Improving a minibinder against a DUF7344 protein, one step at a time

The target is a DUF7344 domain-containing protein from Natrialba, and the binder is a 65-residue minibinder.

Target: MPGSEASNLSRETIYSLFSDRRRRYLLSRLCETRRLTVSTLAGELAERERADGGPDHLSVRREIEIALVHDHLPRLAHCRVLEYTTHDDEIVVTRTFDGESGLLDDLEVMLGTE

Starting design: MKLKKEDVPEFLEENFPDFDEETLEKIKKMTKEELKEIVKELIKEGGPKGEILALMLVVFYLENN

Co-folded model of the target and the binder:
């Protein structure tokens, strides 16, 4: 089934997708909207965290943008649940879970296929 | 590094309100074969939410088994 490390899906890697509030929000948003920009996501996350009692600083949005670009998006793309590309100095995030990815194959490997 | 108990239910309550704790207890008790069939159906017919739910259910199952 997985003949290479290209998928790199492991139980530990998948666990990490759901262990971070920001990543969970991103996945939820991509269920509602196929495409989003990092700028939009960071703005939404900063406001959401402010509403939860977090700090109200412009630096929070920038910190979230940095975390999205350098941690969350690479991690999610590695698991093949999204792709991201740069358009006009914006990073556009597009979900790939529409039944065409290798997600089913990866999940069957995790469960221990025949 | 373990998924906390509330991480999965919180996401489910917000996005899949029909998946309550009773349902998660049933998932924990399934065989791998039973879960694989549910996962296949969710990915094939559940749209984007079904695919994410499938991912979450597999992770939840493995964390609890």
């Amino acid at each position: 089934m997985p003949g290479s490390e290209a998928s790199n899906l492991s139980r530990e890697t998948i666990y990490s997708l759901f262990s971070d509030r920001r990543r969970r929000y991103l996945l939820s948003r991509l269920c509602e909207t196929r495409r989003l920009t990092v700028s939009t996501l960071a703005g939404e996350l900063a406001e959401r965290e402010r509403a939860d009692g977090g700090p109200d600083h412009l630096s929070v949005r920038r910190e979230i943008e940095i975390a999205l670009v350098h941690d969350h998006l690479p991690r999610l793309a590695h698991c093949r649940v999204l792709e991201y590309t740069t358009h006009d100095d914006e990073i556009v995030v597009t979900r790939t879970f529409d039944g065409e990815s290798g997600l089913l194959d990866d999940l069957e490997v995790m469960l221990g296929t025949e | 590094m373990k998924l906390k108990k509330e991480d999965v239910p919180e996401f489910l309550e917000e996005n899949f309100p029909d998946f309550d704790e009773e349902t998660l207890e049933k998932i924990k008790k399934m065989t791998k074969e039973e879960l694989k069939e549910i996962v296949k159906e969710l990915i094939k017919e559940g749209g984007p939410k079904g695919e994410i739910l499938a991912l979450m259910l597999v992770v939840f199952y493995l964390e609890n088994n």

Every structure and every binding effect described here was computed, not measured at the bench.

The first step combined I43F in the binder's third helix with V59R in its fourth. Together they were predicted to diminish binding, so the starting sequence remained the working design. I43F exchanged one greasy side chain for a larger aromatic one, while V59R put a long, positively charged chain where a small hydrophobic one had been. Neither the starting design nor the variant had a predicted placement on the target firm enough to read contacts from, so the result cannot be traced to either replacement.

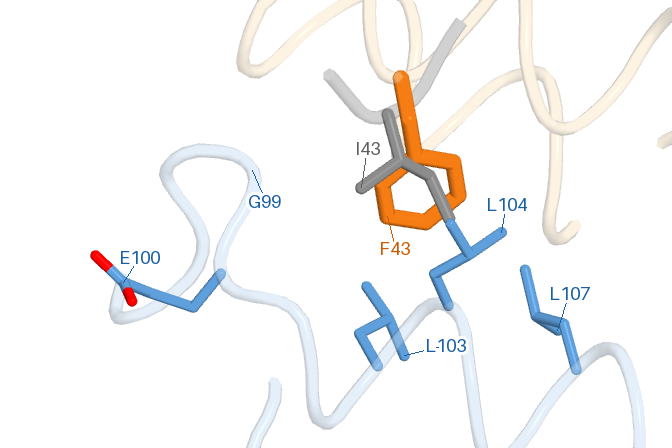
Close-up of I43F, with the old side chain in gray, the new one in orange, and the target's Gly99, Glu100, Leu103, Leu104 and Leu107 in blue. Only one of the repeated predictions is pictured each time, with dashes for its possible hydrogen bonds; the text follows the consensus of the predictions, so the two can differ.

Next came K36V in helix 3 and L55H in helix 4. This pair was also predicted to bind worse, and it was not kept. The two replacements pulled in opposite directions: K36V removed a charge and left a small hydrophobic side chain, while L55H gave up a greasy side chain for a polar ring. The placement was still too uncertain to say what either residue met on the target, and the two effects cannot be separated.

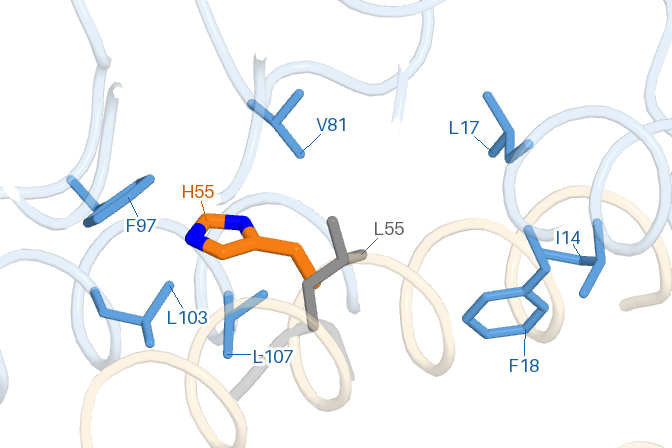
Close-up of L55H, with the target's Ile14, Leu17, Phe18, Val81, Phe97, Leu103 and Leu107.

The third step returned to position 55 with L55F and added L62N, both in helix 4. Predicted affinity was lower than for the working design, which stayed unchanged. Phenylalanine kept position 55 hydrophobic but made it bulkier, whereas asparagine made position 62 polar. With no dependable contacts before or after, the model gave no reason for the drop.

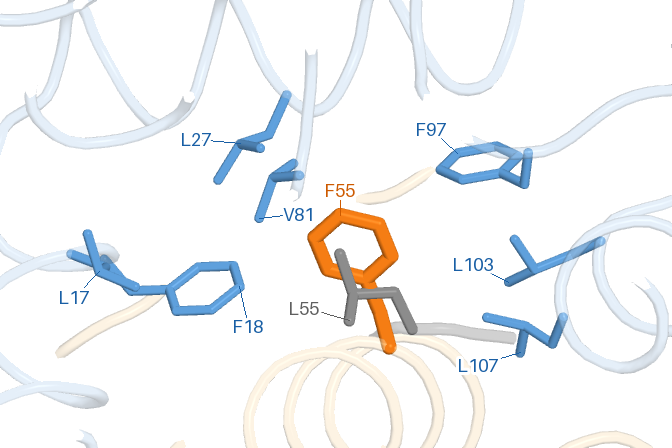
Close-up of L55F, with the target's Leu17, Phe18, Leu27, Val81, Phe97, Leu103 and Leu107.

F11L, in the first helix, was tested alone. It was predicted to be harmless, with binding about the same, and since it brought no gain, Phe11 stayed. The replacement traded an aromatic ring for a smaller, branched hydrophobic side chain. Again there was no reliable placement to show whether either side chain reached the target.

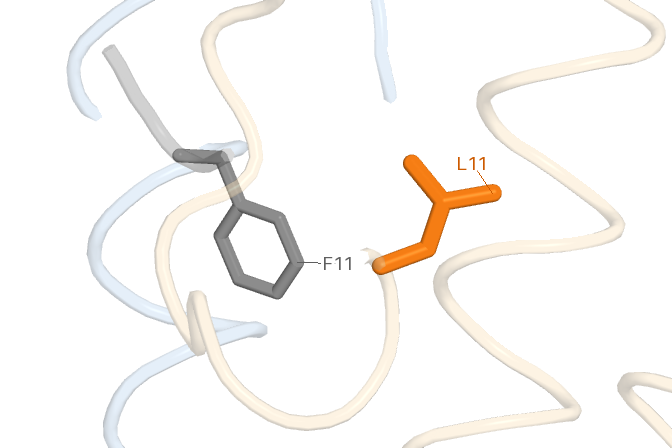
Close-up of F11L, with the old binder laid onto the new pose; no target residue is close enough to be drawn.

The fifth step was P48F, at the start of helix 4. It was predicted to boost binding by a large margin and was carried forward. The model now placed the binder with confidence, and Phe48 sat against the target's Leu27, Leu30, Cys31, Val81, Thr96 and Phe97. Proline had shown no dependable contact here. A likely reason for the gain is that a large aromatic side chain suits this mostly hydrophobic patch.

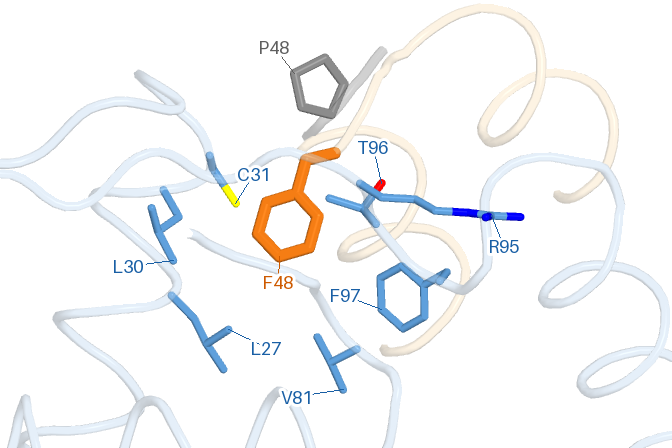
Close-up of P48F, with the target's Leu27, Leu30, Cys31, Val81, Arg95, Thr96 and Phe97.

With Phe48 in place, I52F and V59A were tried together in helix 4. The pair was predicted to bind far worse, and the working design kept Ile52 and Val59. Ile52 had been touching the target's Phe18, Cys31 and Phe97, and Val59 had been touching Ile14 and Tyr15. In the variant the confident placement was lost, and those contacts could no longer be relied on. One replacement added bulk and the other removed it, so either could have done the damage.

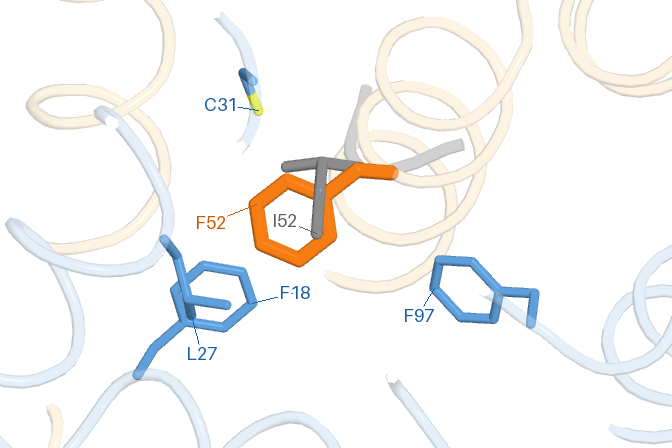
Close-up of I52F, with the target's Phe18, Leu27, Cys31 and Phe97.

Y61N, near the end of helix 4, was paired with N65R at the binder's last residue. The combination was predicted to be harmful, and it was dropped. Tyr61 had rested against the target's Leu111, but Asn61 had no lasting contact there. Position 65 had none with either side chain. Elsewhere, the binder's Lys32 lost its hydrogen bond to the backbone of Leu111. Swapping a large aromatic side chain for a small polar one probably weakened the hold on this leucine, though the pair was never split.

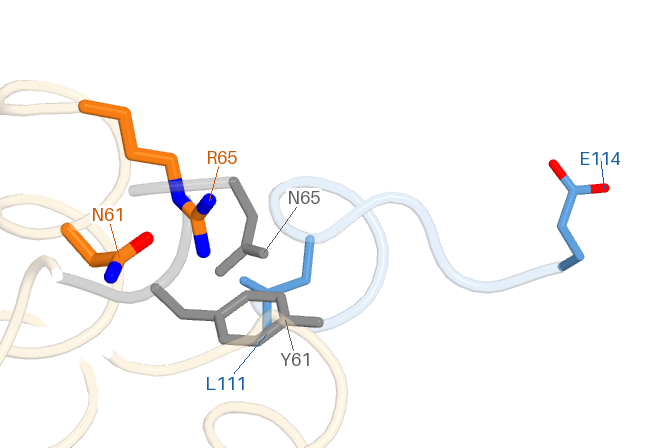
Close-up of Y61N and N65R, with the target's Leu111 and Glu114.

K2T, in the loop before helix 1, and K40E, in helix 3, were predicted to leave binding about the same. Neither was adopted. Residue 2 had no lasting contact with the target before or after. Residue 40 stayed against the target's Leu104 even though its charge flipped from positive to negative. Lys36 lost its contact with Leu111, with no visible cost in the prediction.

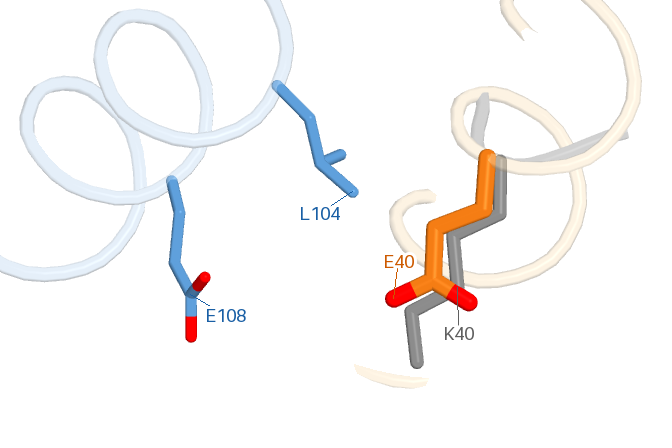
Close-up of K40E, with the target's Leu104 and Glu108.

Step nine joined K32Q in helix 3 to L62H in helix 4. Binding was predicted to be worse, so both original residues stayed. Gln32 kept the hydrogen bond to the backbone of the target's Leu111 but lost the side-chain contact with that residue. Leu62 had been lying against Arg11, Met110 and Leu111; His62 met Tyr15, Met110 and Glu114 instead, and gained a hydrogen bond to the backbone of Met110. Other contacts shifted too: Phe16 and Pro17 gained some, while Phe11 lost two and Glu51 lost its hydrogen bond to Thr96. The new polar contact evidently did not make up for the losses, wherever the main one lay.

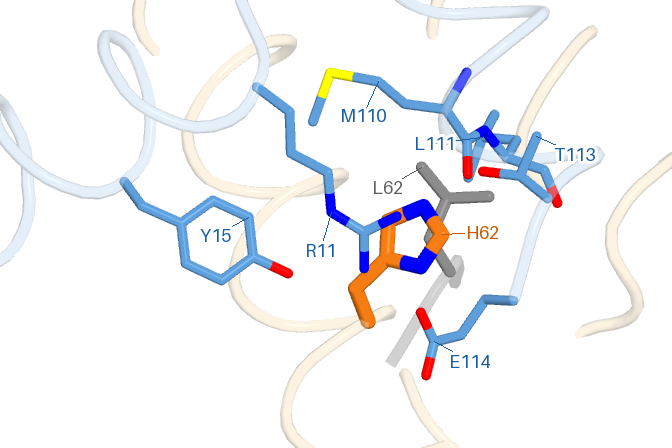
Close-up of L62H, with the target's Arg11, Tyr15, Met110, Leu111, Thr113 and Glu114.

L3Q, in the loop before helix 1, was combined with E63A, near the end of helix 4. This pair was predicted to diminish binding and was not kept. Both original residues had met the target's Tyr15: Leu3 through hydrophobic contact, Glu63 through a hydrogen bond as well as side-chain contact. Gln3 had no lasting contact, and Ala63 only grazed the tyrosine. The likely cause is a weaker grip on Tyr15, but the two shares cannot be told apart.

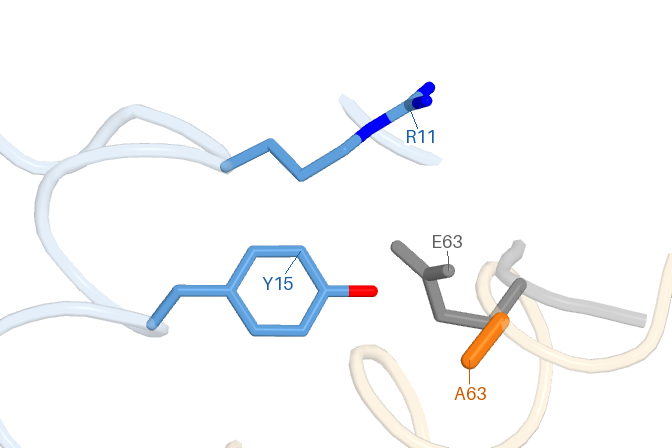
Close-up of E63A, with the target's Arg11 and Tyr15.

K32Y then tested position 32 by itself. Predicted affinity was lower, and Lys32 remained. Tyrosine still lay against the target's Leu111, but the hydrogen bond that lysine had made to that residue's backbone was gone. Nearby, Lys36 also lost its contact with Leu111. Losing the polar link offers a plausible reason for the drop, since the hydrophobic contact survived.

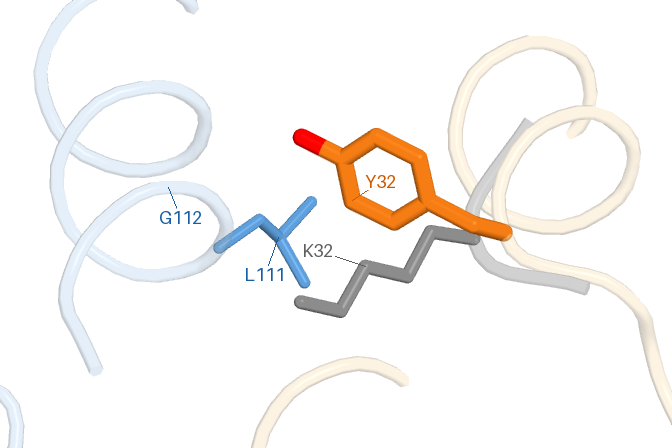
Close-up of K32Y, with the old binder laid onto the new pose and the target's Leu111 and Gly112.

Another single replacement, K49I, changed the residue next to Phe48 in helix 4. It was predicted to bind far worse and was rejected. Lys49 had touched the target's Cys31 and formed a salt bridge with Glu32. Isoleucine kept the cysteine contact but, being uncharged, could not form the salt bridge. Phe48 also lost its contacts with Leu27 and Cys31, and Ile52 lost Phe18. The missing charge pair is the most direct explanation.

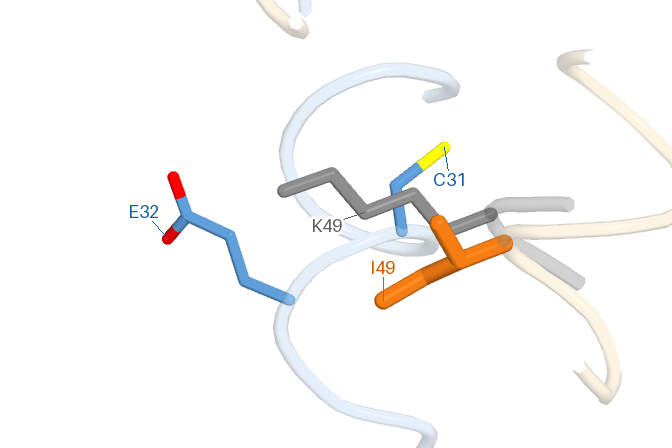
Close-up of K49I, with the target's Cys31 and Glu32.

The next step paired L3I, in the loop before helix 1, with V39S, in helix 3. Together they were predicted to be helpful, and both entered the working design. Ile3 still lay against the target's Tyr15, as Leu3 had, and residue 39 remained at the fringe of Leu104 and Leu107. Phe11 gained a contact with Leu27, while Leu35 lost one with Leu111. These small shifts do not clearly explain the improvement, and neither replacement can claim it alone.

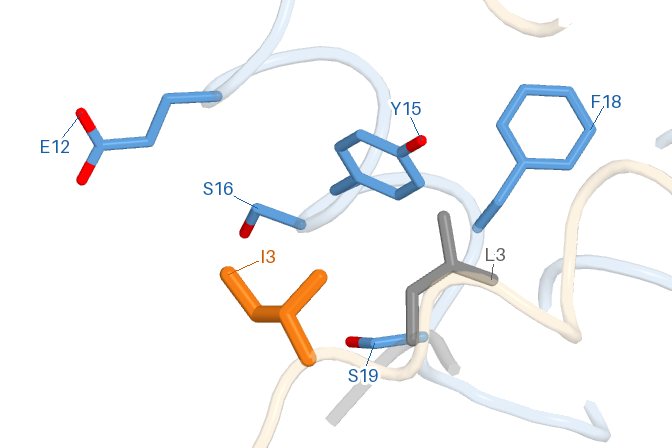
Close-up of L3I, with the target's Glu12, Tyr15, Ser16, Phe18 and Ser19.

F11Y, in helix 1, was tried with A54K, in helix 4. The pair was predicted to be very harmful, and neither was retained. Phe11 had been in contact with the target's Phe18, Arg24 and Leu27, while Ala54 lay only at the edge of Leu107. The variant had no dependable placement, so its new contacts cannot be read. Tyrosine brought a polar hydroxyl and lysine a long charged chain; either might have been poorly tolerated.

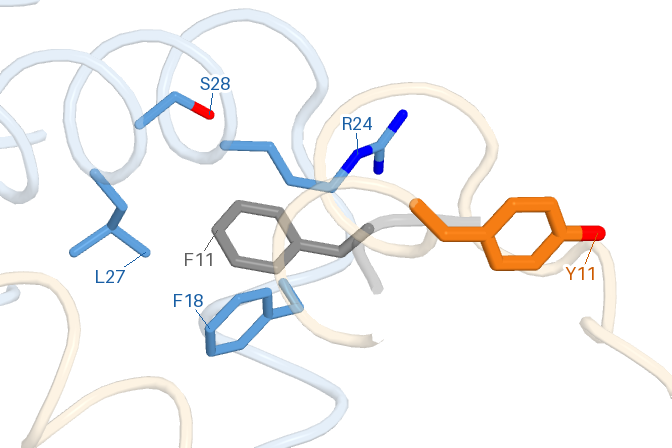
Close-up of F11Y, with the variant laid onto the earlier design's pose and the target's Phe18, Arg24, Leu27 and Ser28.

E51F and L62E, both in helix 4, came next. Predicted binding fell sharply, and the working design did not change. Glu51 had made a hydrogen bond to the target's Thr96 and touched Phe97 and Leu103. Phe51 kept the last two contacts and added Val81, but lost the hydrogen bond. Leu62 gave up its contacts with Arg11, Met110 and Leu111 for a salt bridge between Glu62 and Arg11. Phe48 and Ile52 both lost contact with Phe97. The added aromatic contact and salt bridge were not enough to offset the losses, but the blame cannot be divided.

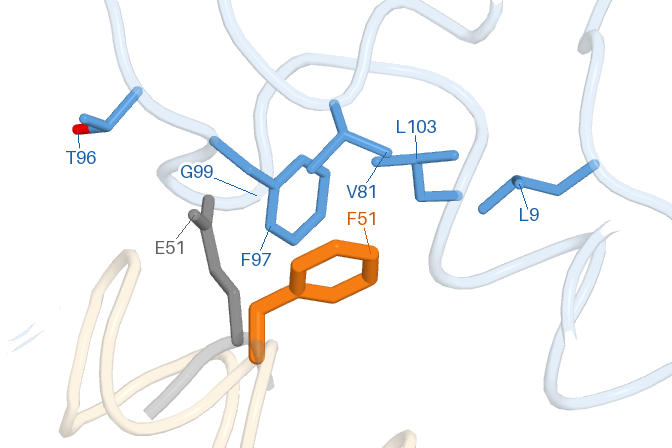
Close-up of E51F, with the target's Leu9, Val81, Thr96, Phe97, Gly99 and Leu103.

K49A was then combined with E51Q, also in helix 4. The result was predicted to bind far worse, and Lys49 and Glu51 stayed. Gln51 preserved the hydrogen bond to the target's Thr96 and the contacts with Phe97 and Leu103. Ala49 still touched Cys31 but lost the salt bridge with Glu32. That points to position 49, in line with the single replacement K49I, although this step did not test the two changes separately.

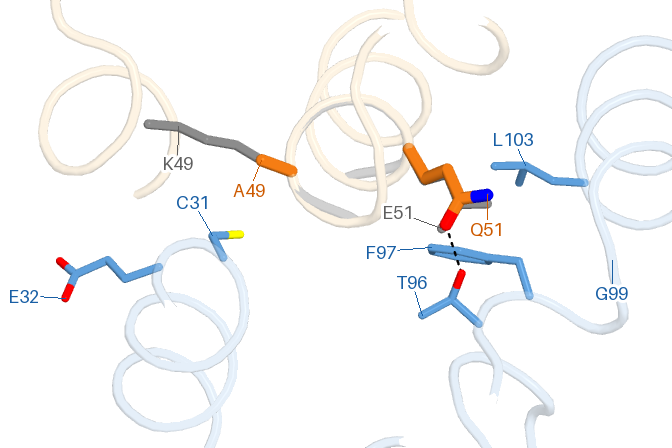
Close-up of E51Q and K49A, with the target's Cys31, Glu32, Thr96, Phe97, Gly99 and Leu103.

L55M was a lone, conservative replacement in helix 4. Even so, it was predicted to be harmful, and Leu55 was kept. Methionine held on to leucine's contacts with the target's Ile14 and Phe97 and added one with Phe18. The contacts therefore do not explain the decline.

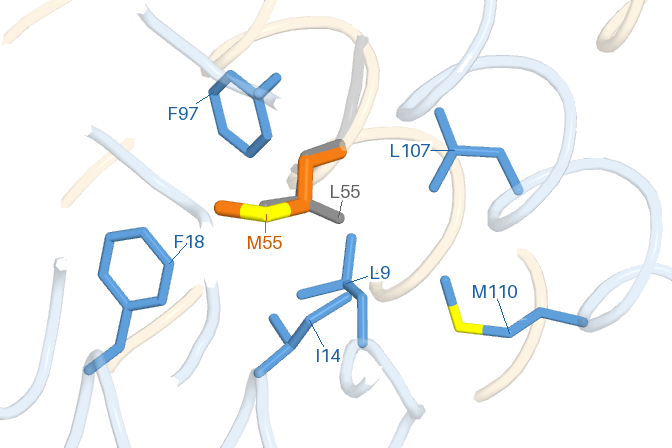
Close-up of L55M, with the target's Leu9, Ile14, Phe18, Phe97, Leu107 and Met110.

F48Y added just a hydroxyl group to the aromatic ring at position 48. It was predicted to bind far worse, so Phe48 stayed. Tyr48 gained a hydrogen bond to the backbone of the target's Val81 and a contact with Arg95, but lost Leu27, Thr96 and Phe97. Glu51 also lost its hydrogen bond to Thr96 and came close to the like-charged Asp98. The polar hydroxyl probably suited this greasy patch less well than a plain ring.

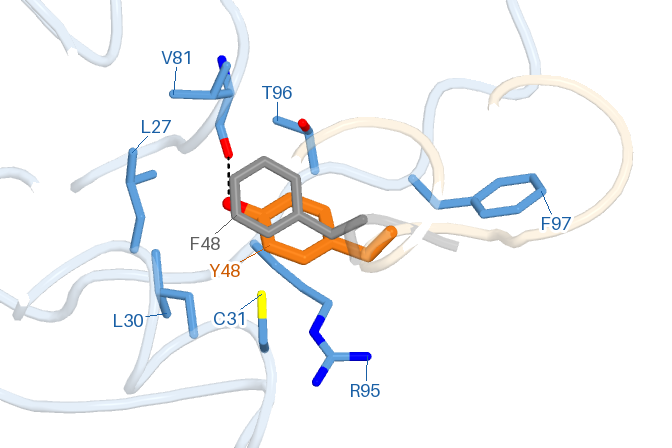
Close-up of F48Y, with the target's Leu27, Leu30, Cys31, Val81, Arg95, Thr96 and Phe97.

The following step put K36L in helix 3 together with E51Q in helix 4. It was predicted to bind better, and both replacements were carried forward. Lys36 had touched the target's Glu108 and Leu111; Leu36 kept both and added Leu107. Gln51 again kept the hydrogen bond to Thr96 and the contacts with Phe97 and Leu103. Ile43 gained a contact with Glu100. Better hydrophobic contact at position 36 is a reasonable explanation, but E51Q was not tested alone, so its share is unknown.

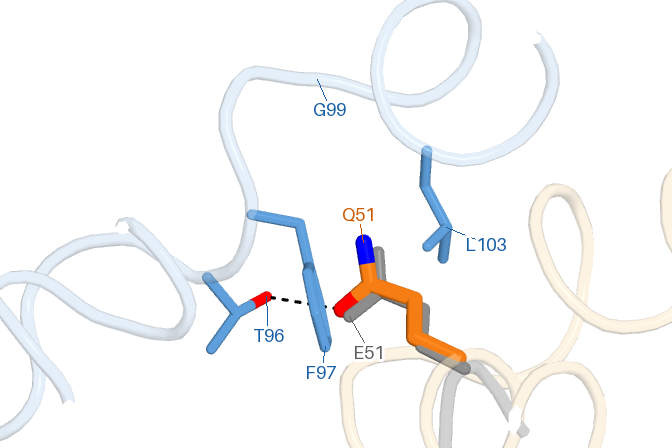
Close-up of E51Q, with the target's Thr96, Phe97, Gly99 and Leu103.

That was the last step, and its product was the best design overall. It carries L3I, K36L, V39S, P48F and E51Q, and is predicted to bind far better than the starting sequence.

Final design: MKIKKEDVPEFLEENFPDFDEETLEKIKKMTKEELLEISKELIKEGGFKGQILALMLVVFYLENN

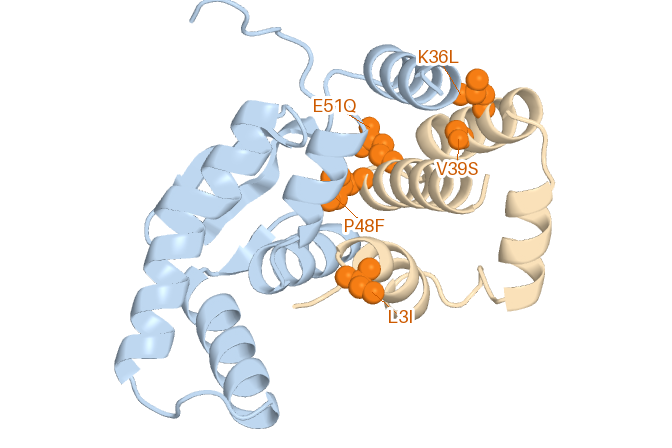
The whole final complex, with the target in pale blue, the binder in pale orange, and the side chains that differ from the start as orange spheres.

What does this target want from a binder? The predictions favor a mostly hydrophobic helix 4, supported by helix 3 and a few well-placed polar groups. Position 48 gives the clearest lesson: phenylalanine is favored against Leu27, Leu30, Cys31, Val81, Thr96 and Phe97, while proline and tyrosine both fared far worse. Beside it, position 49 calls for lysine, whose positive charge pairs with the target's Glu32; isoleucine lost that pairing in a clean test. Position 51 should keep its hydrogen bond to Thr96, which either glutamate or glutamine can make.

Leucine is the safest choice at position 55, since even methionine was predicted to be worse. At position 62, leucine sits against Arg11, Met110 and Leu111, and every polar or charged substitute came in a losing pair, so the advice to keep it is sensible but unproven. The same caution covers Ile52, Val59 and Tyr61. On helix 3, lysine at 32 is favored for its link to the backbone of Leu111, and leucine at 36 looks promising beside Leu107 and Leu111. Near Tyr15, a hydrophobic residue at 3 and glutamate at 63 appear worth keeping. Above all, the predictions advise against giving up the Glu32 salt bridge or adding polarity to the ring at position 48.